Engineer: The target is molybdenum cofactor biosynthesis protein B: MAEFQGLNLAVLTVSDSRTHANDSSGQYLVDQALAAGHGVSARHLIPDDVYLMRALVSRWIADPEINVVLITGGTGFHERDSTPEALVPLFDKQVDGFGEEFRRLSAAEIGSSTIQSRARAGLANHTLIFSLPGSTGACRTGWEGILLHQLDNRHRPCNFSQLARRKPDRDLTPIDIQLPLDPPLTDRGHGHADGE

The starting binder is this nanobody, with both chains numbered sequentially: QVQLVESGGGLVQAGGSLRLSCAASERTLSDYNVGWFRQAPGKEREFVAAIVGFDGSTDYADSVKGRFTISRDNNKNTISLQMNSLKPEDTAVYYCAASRIYRDQSDASNYTHWGQGTQVTVSS

The two are predicted to dock like this:
């Protein structure tokens, strides 16, 4: 029997109104990941802005120490709900089955209203990205019904753990690239900067 | 690579105070979970205090609660341990440790980077 192999997760709450003090959905996901034996390396809360989401999620996609990104919020049809539009261009492959299974499970609770839940998932640079509605109940449905098992390397007949664990391990030491016609880039530290 | 350097150790009388600092050589510690551990001669290394990278929450060993304060200095990119009301029992080599992954902060095996240590001696 295989031993459990934990993954390293980042958790993102997308909300215009919540703070860390009242973000029960983000806290639920952190608590459940830890209880399952995973590690958490980042947790943020940002407003519903397409480009803030892309900036932060892209940084995590590039980070060799983050295997999974869990996102809650921004999946409805209100004018500000833009998580799907932010994420889809980042995916190398979509995981269509996650959204389908989420809505199947959710329909048992809310009936046809589930069609308004734009939950989805994808893969980018061996990073698994799961997007859930903003309520704690929706996070529970997604976690208990799908993610608890699919992020467990022991789950049969298959799971996503091994795919996420193939993420390239990169030396984070800066590499200077010298171009024949340009001076060395010394002022950017580019590409940048918030809490890595 | 993250190389941690502790500073601020020394000799102090019982009841006195010291402030230890921990800095990383080439990287910011802002995303890191940072813990302080200590080891007296002939004893096992023990947890002292920790601060979580992503939310700044702190934890302390029971033996130091109320006397020690761990904090993050955003301007200097350092983690500090303010040690007040020092006792001879606090005499030890103090080590700074860091990791990017939050798990049980009191468990030394969860930290991937360690400093060389700084001596704190509290005379009676």
């Amino acid at each position: 029997m295989a031993e459990f192999q934990g993954l390293n997760l980042a958790v993102l709450t997308v909300s215009d109104s919540r703070t860390h003090a009242n973000d029960s959905s983000g806290q639920y996901l952190v608590d459940q990941a830890l209880a399952a034996g995973h590690g958490v390396s980042a947790r943020h809360l940002i407003p519903d802005d397409v480009y803030l989401m892309r900036a932060l999620v892209s940084r995590w996609i590039a980070d060799p120490e983050i295997n999974v990104v869990l996102i809650t919020g921004g999946t409805g049809f209100h004018e500000r709900d833009s998580t799907p539009e932010a994420l889809v261009p980042l995916f190398d492959k979509q995981v269509d089955g996650f959204g389908e299974e989420f809505r199947r499970l959710s329909a048992a609770e809310i009936g046809s209203s589930t069609i308004q839940s734009r939950a989805r998932a994808g893969l980018a640079n061996h990073t698994l990205i799961f997007s859930l509605p903003g309520s704690t109940g929706a996070c529970r449905t997604g976690w208990e019904g799908i993610l608890l098992h699919q992020l467990d390397n022991r789950h049969r007949p298959c799971n996503f753990s091994q795919l996420a664990r193939r993420k390239p391990d990169r030396d984070l030491t800066p590499i200077d690239i010298q171009l024949p016609l340009d001076p060395p880039l010394t002022d950017r530290g580019h590409g940048h900067a918030d809490g890595e | 690579q993250v190389q941690l350097v502790e500073s601020g150790g020394g000799l102090v009388q019982a009841g006195g105070s010291l402030r230890l600092s921990c800095a990383a050589s080439e990287r910011t510690l802002s995303d890191y979970n940072v813990g302080w551990f200590r080891q007296a001669p002939g004893k096992e290394r023990e947890f002292v205090a920790a601060i979580v990278g992503f939310d700044g929450s702190t934890d302390y060993a029971d033996s130091v609660k109320g006397r020690f304060t761990i904090s993050r200095d955003n301007n200097k990119n350092t983690i500090s341990l303010q040690m007040n009301s020092l006792k001879p029992e606090d005499t030890a080599v103090y080590y700074c440790a860091a990791s990017r992954i939050y798990r049980d902060q009191s468990d030394a095996s969860n930290y991937t980077h360690w400093g060389q240590g700084t001596q704190v001696t509290v005379s009676s």

Analyst: All structures and binding changes here are computed predictions, not laboratory measurements.

Engineer: Explain how S30T, F54I and Y102F in the binder change binding.

Analyst: They erode predicted binding, so the starting design remains the parent, the best design so far. Its Phe54, in CDR2, rests against target Val40, Ala42 and Arg43. Its Tyr102, in CDR3, meets target Leu34 and forms a backbone-to-backbone hydrogen bond with Val40, while its Ser30, in CDR1, has no stable contact. The variant cannot be placed reliably, and no single replacement can be blamed.

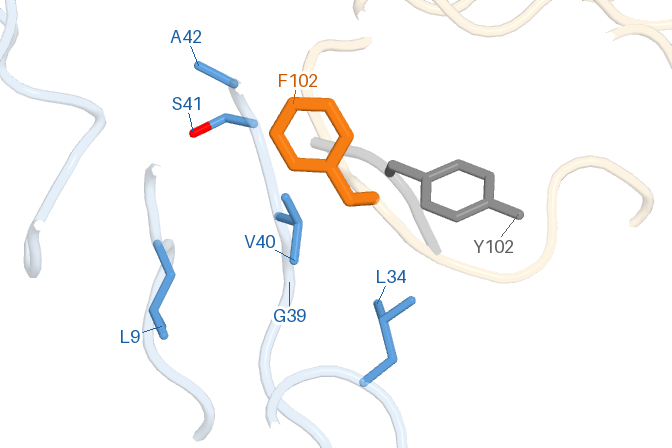
Y102F overlaid on the parent's pose near target Leu34 and Val40, with the old side chain gray, the new one orange and target residues blue. Each close-up shows one of several predicted models, with close polar atoms joined by dashes; only those that persist from model to model count as bonds in the text.

Engineer: Help me understand how S30V with R103E affects recognition.

Analyst: Predicted recognition suffers, and the parent stays. Binder Arg103, in CDR3, hydrogen-bonds to the backbone of target Gly37 and His38 and lies against Gly39. Glutamate's side chain cannot donate such bonds, which may explain why no dependable pose emerges, though S30V could contribute.

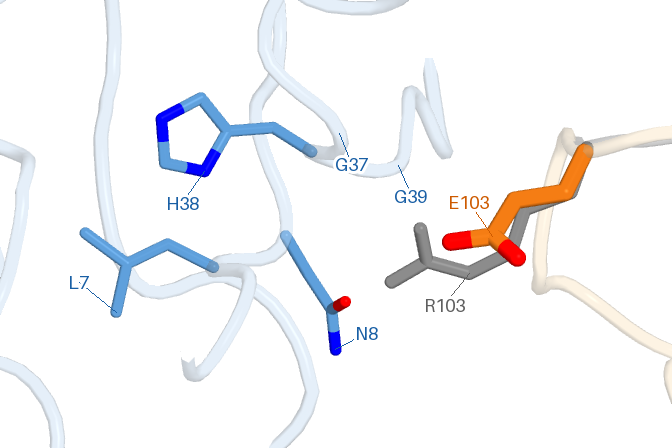
R103E overlaid on the parent's pose beside target Gly37, His38 and Gly39.

Engineer: Would G53N with I101V tighten or loosen the grip?

Analyst: Tighten it, by prediction, and this variant becomes the parent. Binder Gly53 had no lasting contact, whereas Asn53 grazes target Ser41. The binder's smaller Val101 sits against target Asn8 and Gly39, as isoleucine did. The pose also shifts, so the gain could reflect the added polar side chain, a better fit for valine, or both.

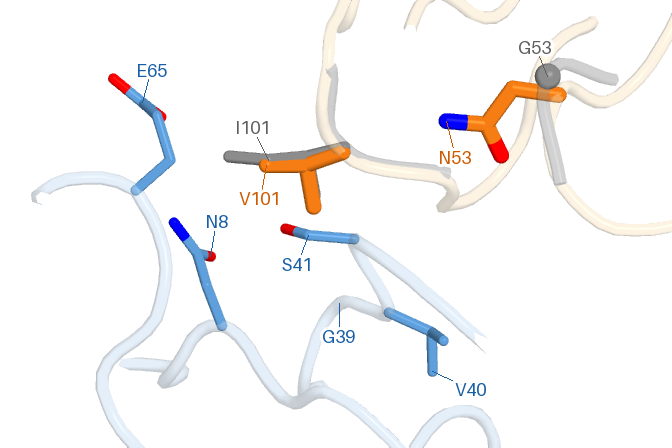
I101V and G53N with target Asn8, Gly39 and Ser41.

Engineer: Should I prioritize Y102L when choosing which binders to make?

Analyst: No particular reason; predicted binding is about the same, so the parent keeps tyrosine. Leucine preserves the contact with target Leu34 and the backbone bond to Val40, and adds packing against Val40. However, the pose moves and binder Arg103 loses its bond to target Gly37. An aromatic ring appears dispensable at 102 when another sizeable hydrophobic group takes its place.

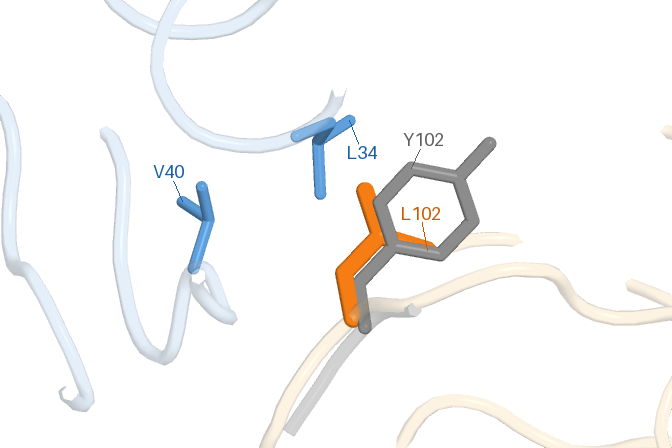
Y102L beside target Leu34 and Val40.

Engineer: What verdict would you give F54L?

Analyst: Very unfavourable; modelled binding drops sharply, and the binder keeps Phe54. Its ring covers target Val40, Ala42 and Arg43, where a loop runs into a strand. With leucine, no convincing bound arrangement appears. Hydrophobicity alone seems insufficient here, perhaps because this surface needs a broad, flat partner.

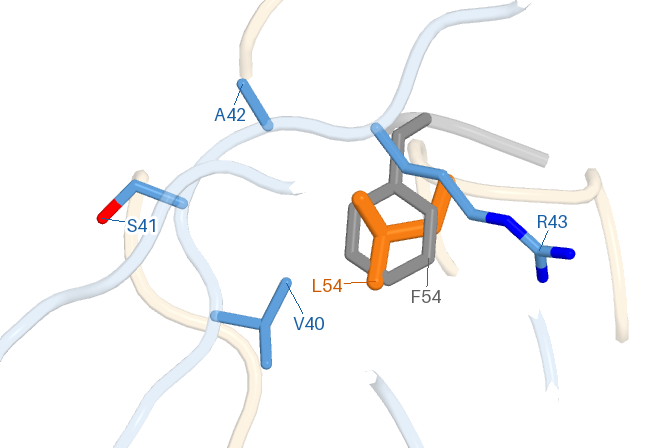
F54L beside target Val40, Ala42 and Arg43.

Engineer: Does the Y102R variant lose or gain affinity relative to the parent?

Analyst: It loses predicted affinity and is set aside. Binder Tyr102 leans on target Leu34, while the arginine variant has no trustworthy placement. Arginine could in principle keep the backbone bond to target Val40, so the likelier problem is a charged side chain against a hydrophobic helix residue.

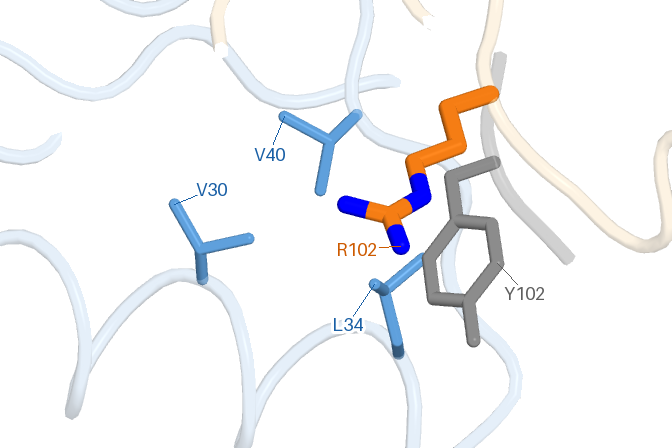
Y102R near target Val30, Leu34 and Val40.

Engineer: Briefly, how do F54W and Y102F change binding?

Analyst: They leave predicted binding about as it is, and neither is adopted. Despite a shifted pose, binder Trp54 still covers target Val40, Ala42 and Arg43, and binder Phe102 retains the contact with target Leu34 and the backbone bond to Val40. This suggests that position 54 accepts another aromatic ring and that the tyrosine hydroxyl at 102 matters little.

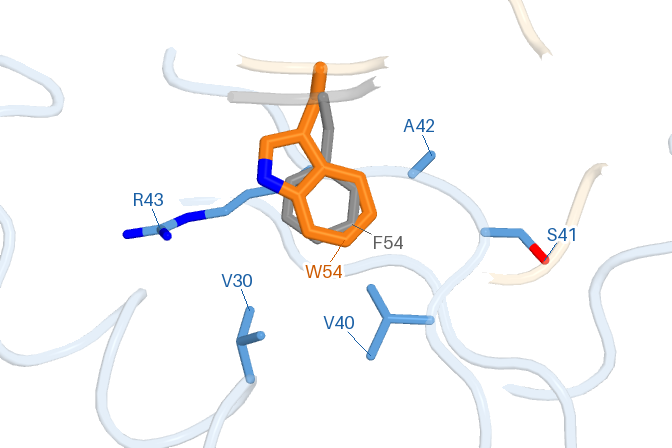
F54W with target Val30, Val40, Ala42 and Arg43.

Engineer: I wonder what F54S, R100Y and R103L do to recognition.

Analyst: Recognition suffers badly in the prediction, so the parent stands. Besides the Phe54 ring, the binder gives up Arg100, which forms a salt bridge with target Asp63 and rests against Glu65. It also gives up Arg103, which in this parent hydrogen-bonds to target Asn8 and the Gly37 backbone. The variant finds no clear pose, and these losses cannot be weighed separately.

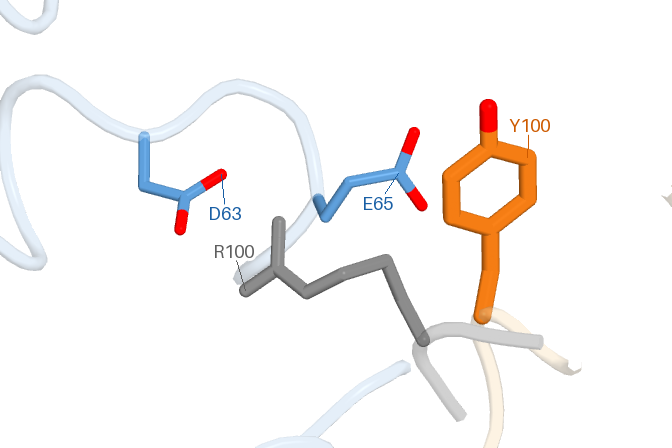
R100Y overlaid on the parent's pose near target Asp63 and Glu65.

Engineer: Would F54Q tighten or loosen the grip?

Analyst: It is expected to loosen it greatly, so the binder retains Phe54. Glutamine has reach, but its flexible, polar side chain is probably a poor substitute for a ring lying across target Val40, Ala42 and Arg43. Where this variant would sit is uncertain.

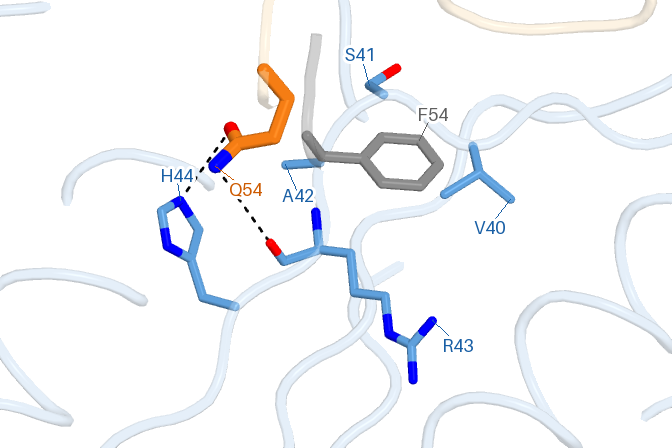
F54Q beside the target stretch from Val40 to His44.

Engineer: Should I prioritize F54R with Y102H?

Analyst: No, deprioritize it; computed binding falls steeply, and the parent is unchanged. Both replacements bring more polar groups to largely hydrophobic contacts, and binder Arg54 might also repel target Arg43. Histidine may cover target Leu34 less well than tyrosine. Without a reliable pose, these remain inferences.

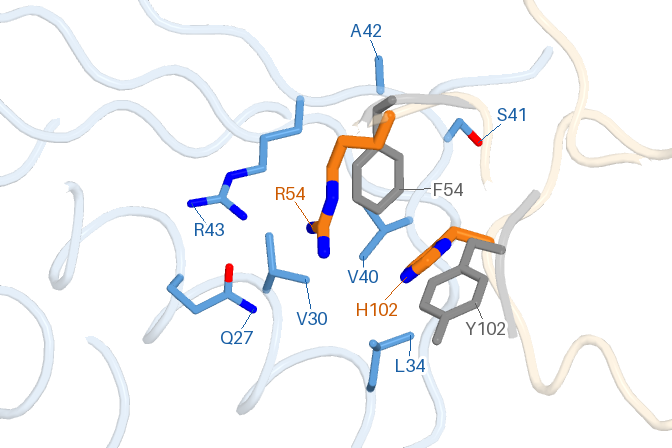
Y102H and F54R overlaid on the parent's pose near target Leu34, Val40 and Arg43.

Engineer: What is your verdict on N33D, N53G and R103Y?

Analyst: Strongly unfavourable; predicted binding goes far down, and none is kept. Binder Asn33, in CDR1, has no regular target partner, and binder Asn53 only brushes target Ser41. Losing the hydrogen bonds from binder Arg103 to target Asn8 and Gly37 is a plausible cause, but the variant yields no credible complex, and the other replacements may share responsibility.

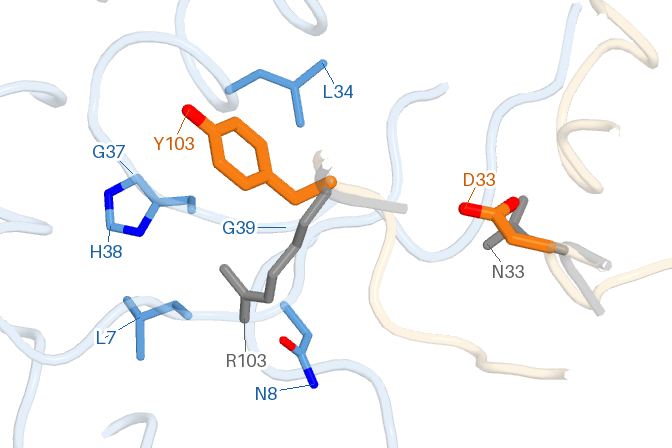
R103Y and N33D overlaid on the parent's pose, with target Asn8, Gly37, His38 and Gly39.

Engineer: Does the variant with Q105E and D107T lose or gain affinity?

Analyst: It gains predicted affinity and becomes the parent. Neither CDR3 position contacts the target consistently, before or after, but binder Phe54 now also reaches target Val30 on the helix. Moving a negative charge along the loop may alter how the binder settles, though the contacts offer no direct explanation.

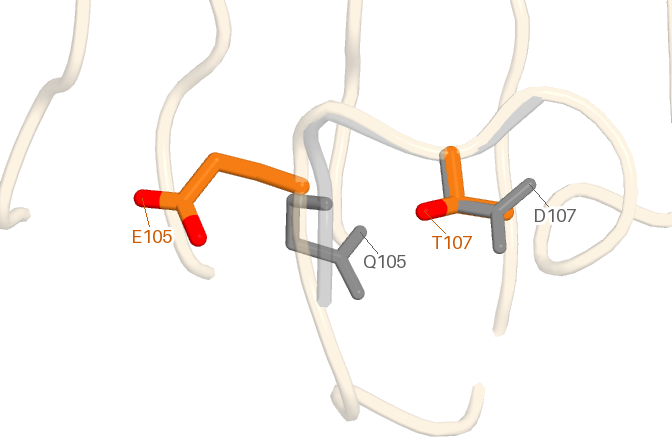
Q105E and D107T, with the old binder overlaid on the new pose and no target residue close enough to draw.

Engineer: What does D104K do to binding?

Analyst: It boosts modelled binding and is carried forward. Binder Asp104 made no persistent contact, while Lys104 just skims target Leu34 in a shifted pose. So light a touch hardly explains the gain. Reversing the charge might improve the wider electrostatics or change the shape of CDR3.

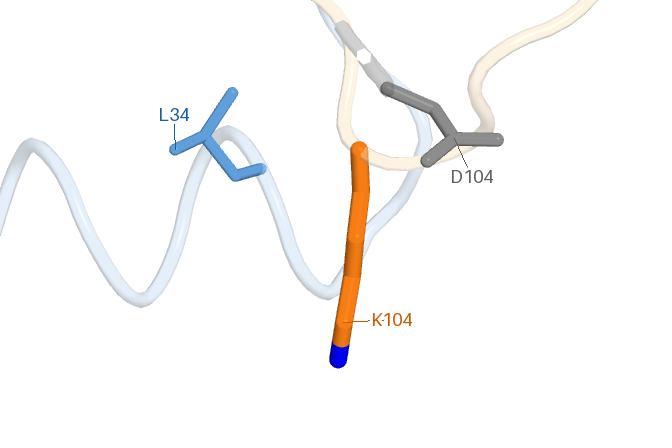
D104K near target Leu34.

Engineer: How do F54V and R100P affect recognition of the target?

Analyst: Predicted recognition suffers severely, and both are dropped. Binder Phe54 currently spans target Val30, Val40 and Arg43, a surface valine is probably too small to cover. Proline at 100 cannot form the salt bridge to target Asp63 and constrains the binder's backbone. Either change could account for the lack of a settled pose.

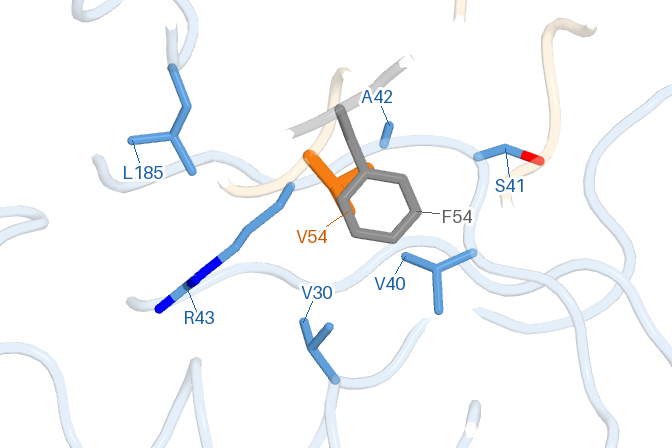
F54V with target Val30, Val40, Ala42 and Arg43.

Engineer: Would S106A with S109E tighten or loosen the grip?

Analyst: Neither, likely; predicted binding is level, so the parent stays. Both CDR3 positions lack sustained target contacts, with the serines or their replacements. Binder Phe54 regains contact with target Ala42, but that brings no evident benefit.

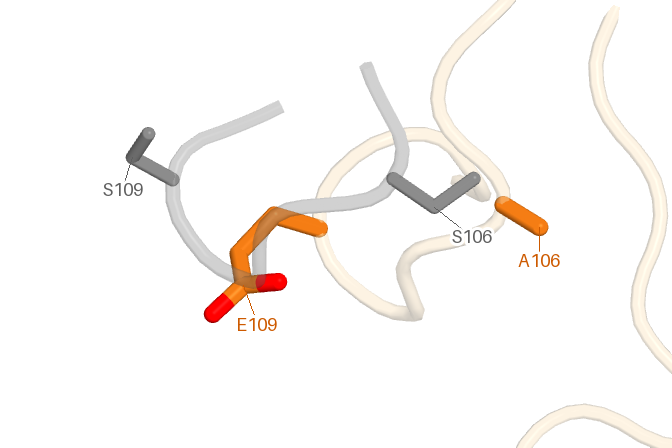
S106A and S109E, with no target residue near enough to show.

Engineer: Should I prioritize the variant with N33S, K104G and N110S?

Analyst: No; expected binding falls, and the parent holds. Binder positions 33 and 110 have no firm target contact in either design. Binder Gly104 grazes target Leu34 as lysine did, and binder Phe54 picks up target Ala42, so the contacts do not explain the decline. Glycine might make CDR3 too flexible, but its effect is not isolated.

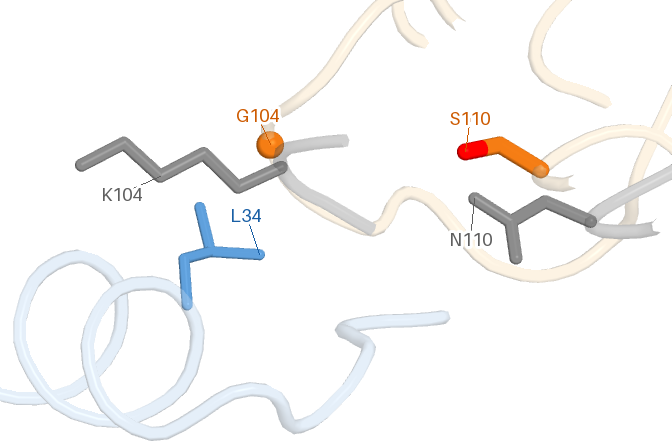
K104G and N110S, shown with target Leu34.

Engineer: What verdict would you give N53L, F54P and Y102A?

Analyst: Highly unfavourable; predicted binding plunges, and the variant is discarded. In this parent, binder Asn53 hydrogen-bonds to the backbone of target Ser41, which leucine's side chain cannot do. Proline removes the aromatic ring at 54, and alanine at 102 leaves little to meet target Leu34. With so much altered, no definite pose remains and no single cause stands out.

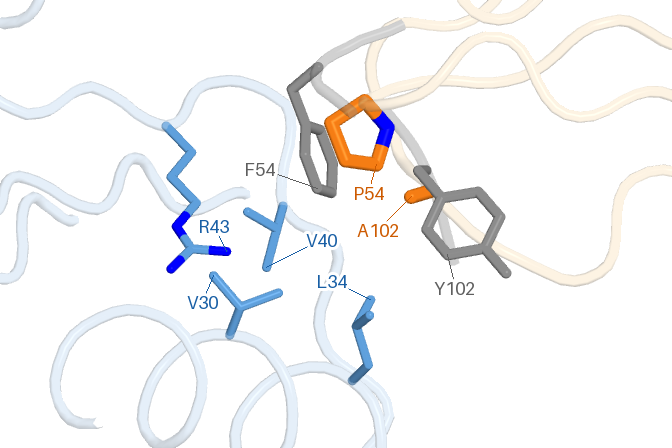
Y102A and F54P with target Val30, Leu34, Val40 and Arg43.

Engineer: Does the variant with N33S, S106A and S109E lose or gain affinity relative to the parent?

Analyst: It gains predicted affinity, and all three replacements are kept. None of these positions holds a target contact before or after. Binder Phe54 adds target Ala42, but that also happened in variants that did not improve. Because S106A with S109E was neutral on the same parent, N33S appears to make the difference in this combination, presumably indirectly. It was not enough to produce a gain alongside K104G and N110S.

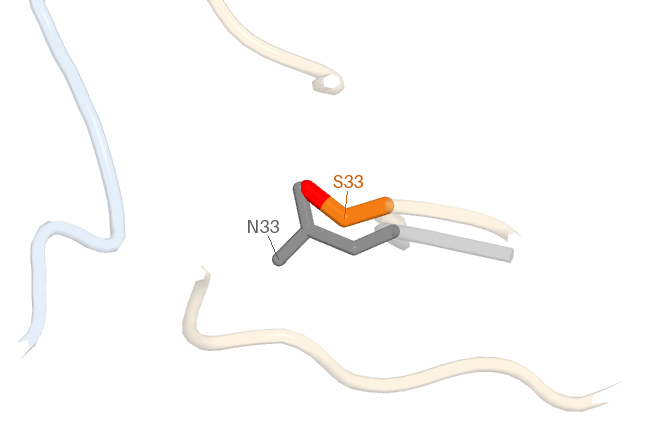
N33S, with no target residue close enough to draw.

Engineer: Which design is best overall?

Analyst: That last variant, with this sequence: QVQLVESGGGLVQAGGSLRLSCAASERTLSDYSVGWFRQAPGKEREFVAAIVNFDGSTDYADSVKGRFTISRDNNKNTISLQMNSLKPEDTAVYYCAASRVYRKEATAENYTHWGQGTQVTVSS

It carries N33S, G53N, I101V, D104K, Q105E, S106A, D107T and S109E. Its predicted binding is far better than the starting design's, and its interface is modelled with confidence.

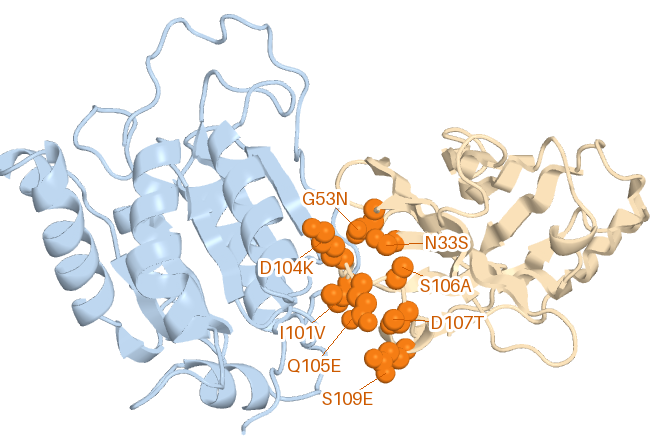
The whole final complex, with the target pale blue, the binder pale orange and side chains that differ from the start as orange spheres.

Engineer: What does this target want from a binder?

Analyst: The predictions favor an interface carried by CDR2 and CDR3, centred on the target stretch from Gly37 to Arg43. In CDR2, they favor an aromatic ring at 54 against target Val30, Val40, Ala42 and Arg43. Phenylalanine serves, and tryptophan was tolerated alongside Y102F. Beside it, binder Asn53 offers a hydrogen bond to the backbone of target Ser41.

In CDR3, binder Arg100 supplies a positive charge for target Asp63, rests against Glu65 and uses its backbone to bond with Ser41. The binder's compact Val101 fits against target Asn8 and Gly39. Position 102 pairs its backbone with target Val40 and appears to need a sizeable hydrophobic side chain for Leu34, such as tyrosine, phenylalanine or leucine. Binder Arg103 hydrogen-bonds to target Asn8 and Gly37 while lying along His38 and Gly39.

The predictions argue against aliphatic or polar residues at 54 and against arginine at 102. They also favor keeping the binder's Arg100 and Arg103, although those were only replaced alongside other changes. With that core intact, they favor tuning positions with little or no direct contact, such as 33, 104 and the pair 105 and 107, judging each combination as a whole.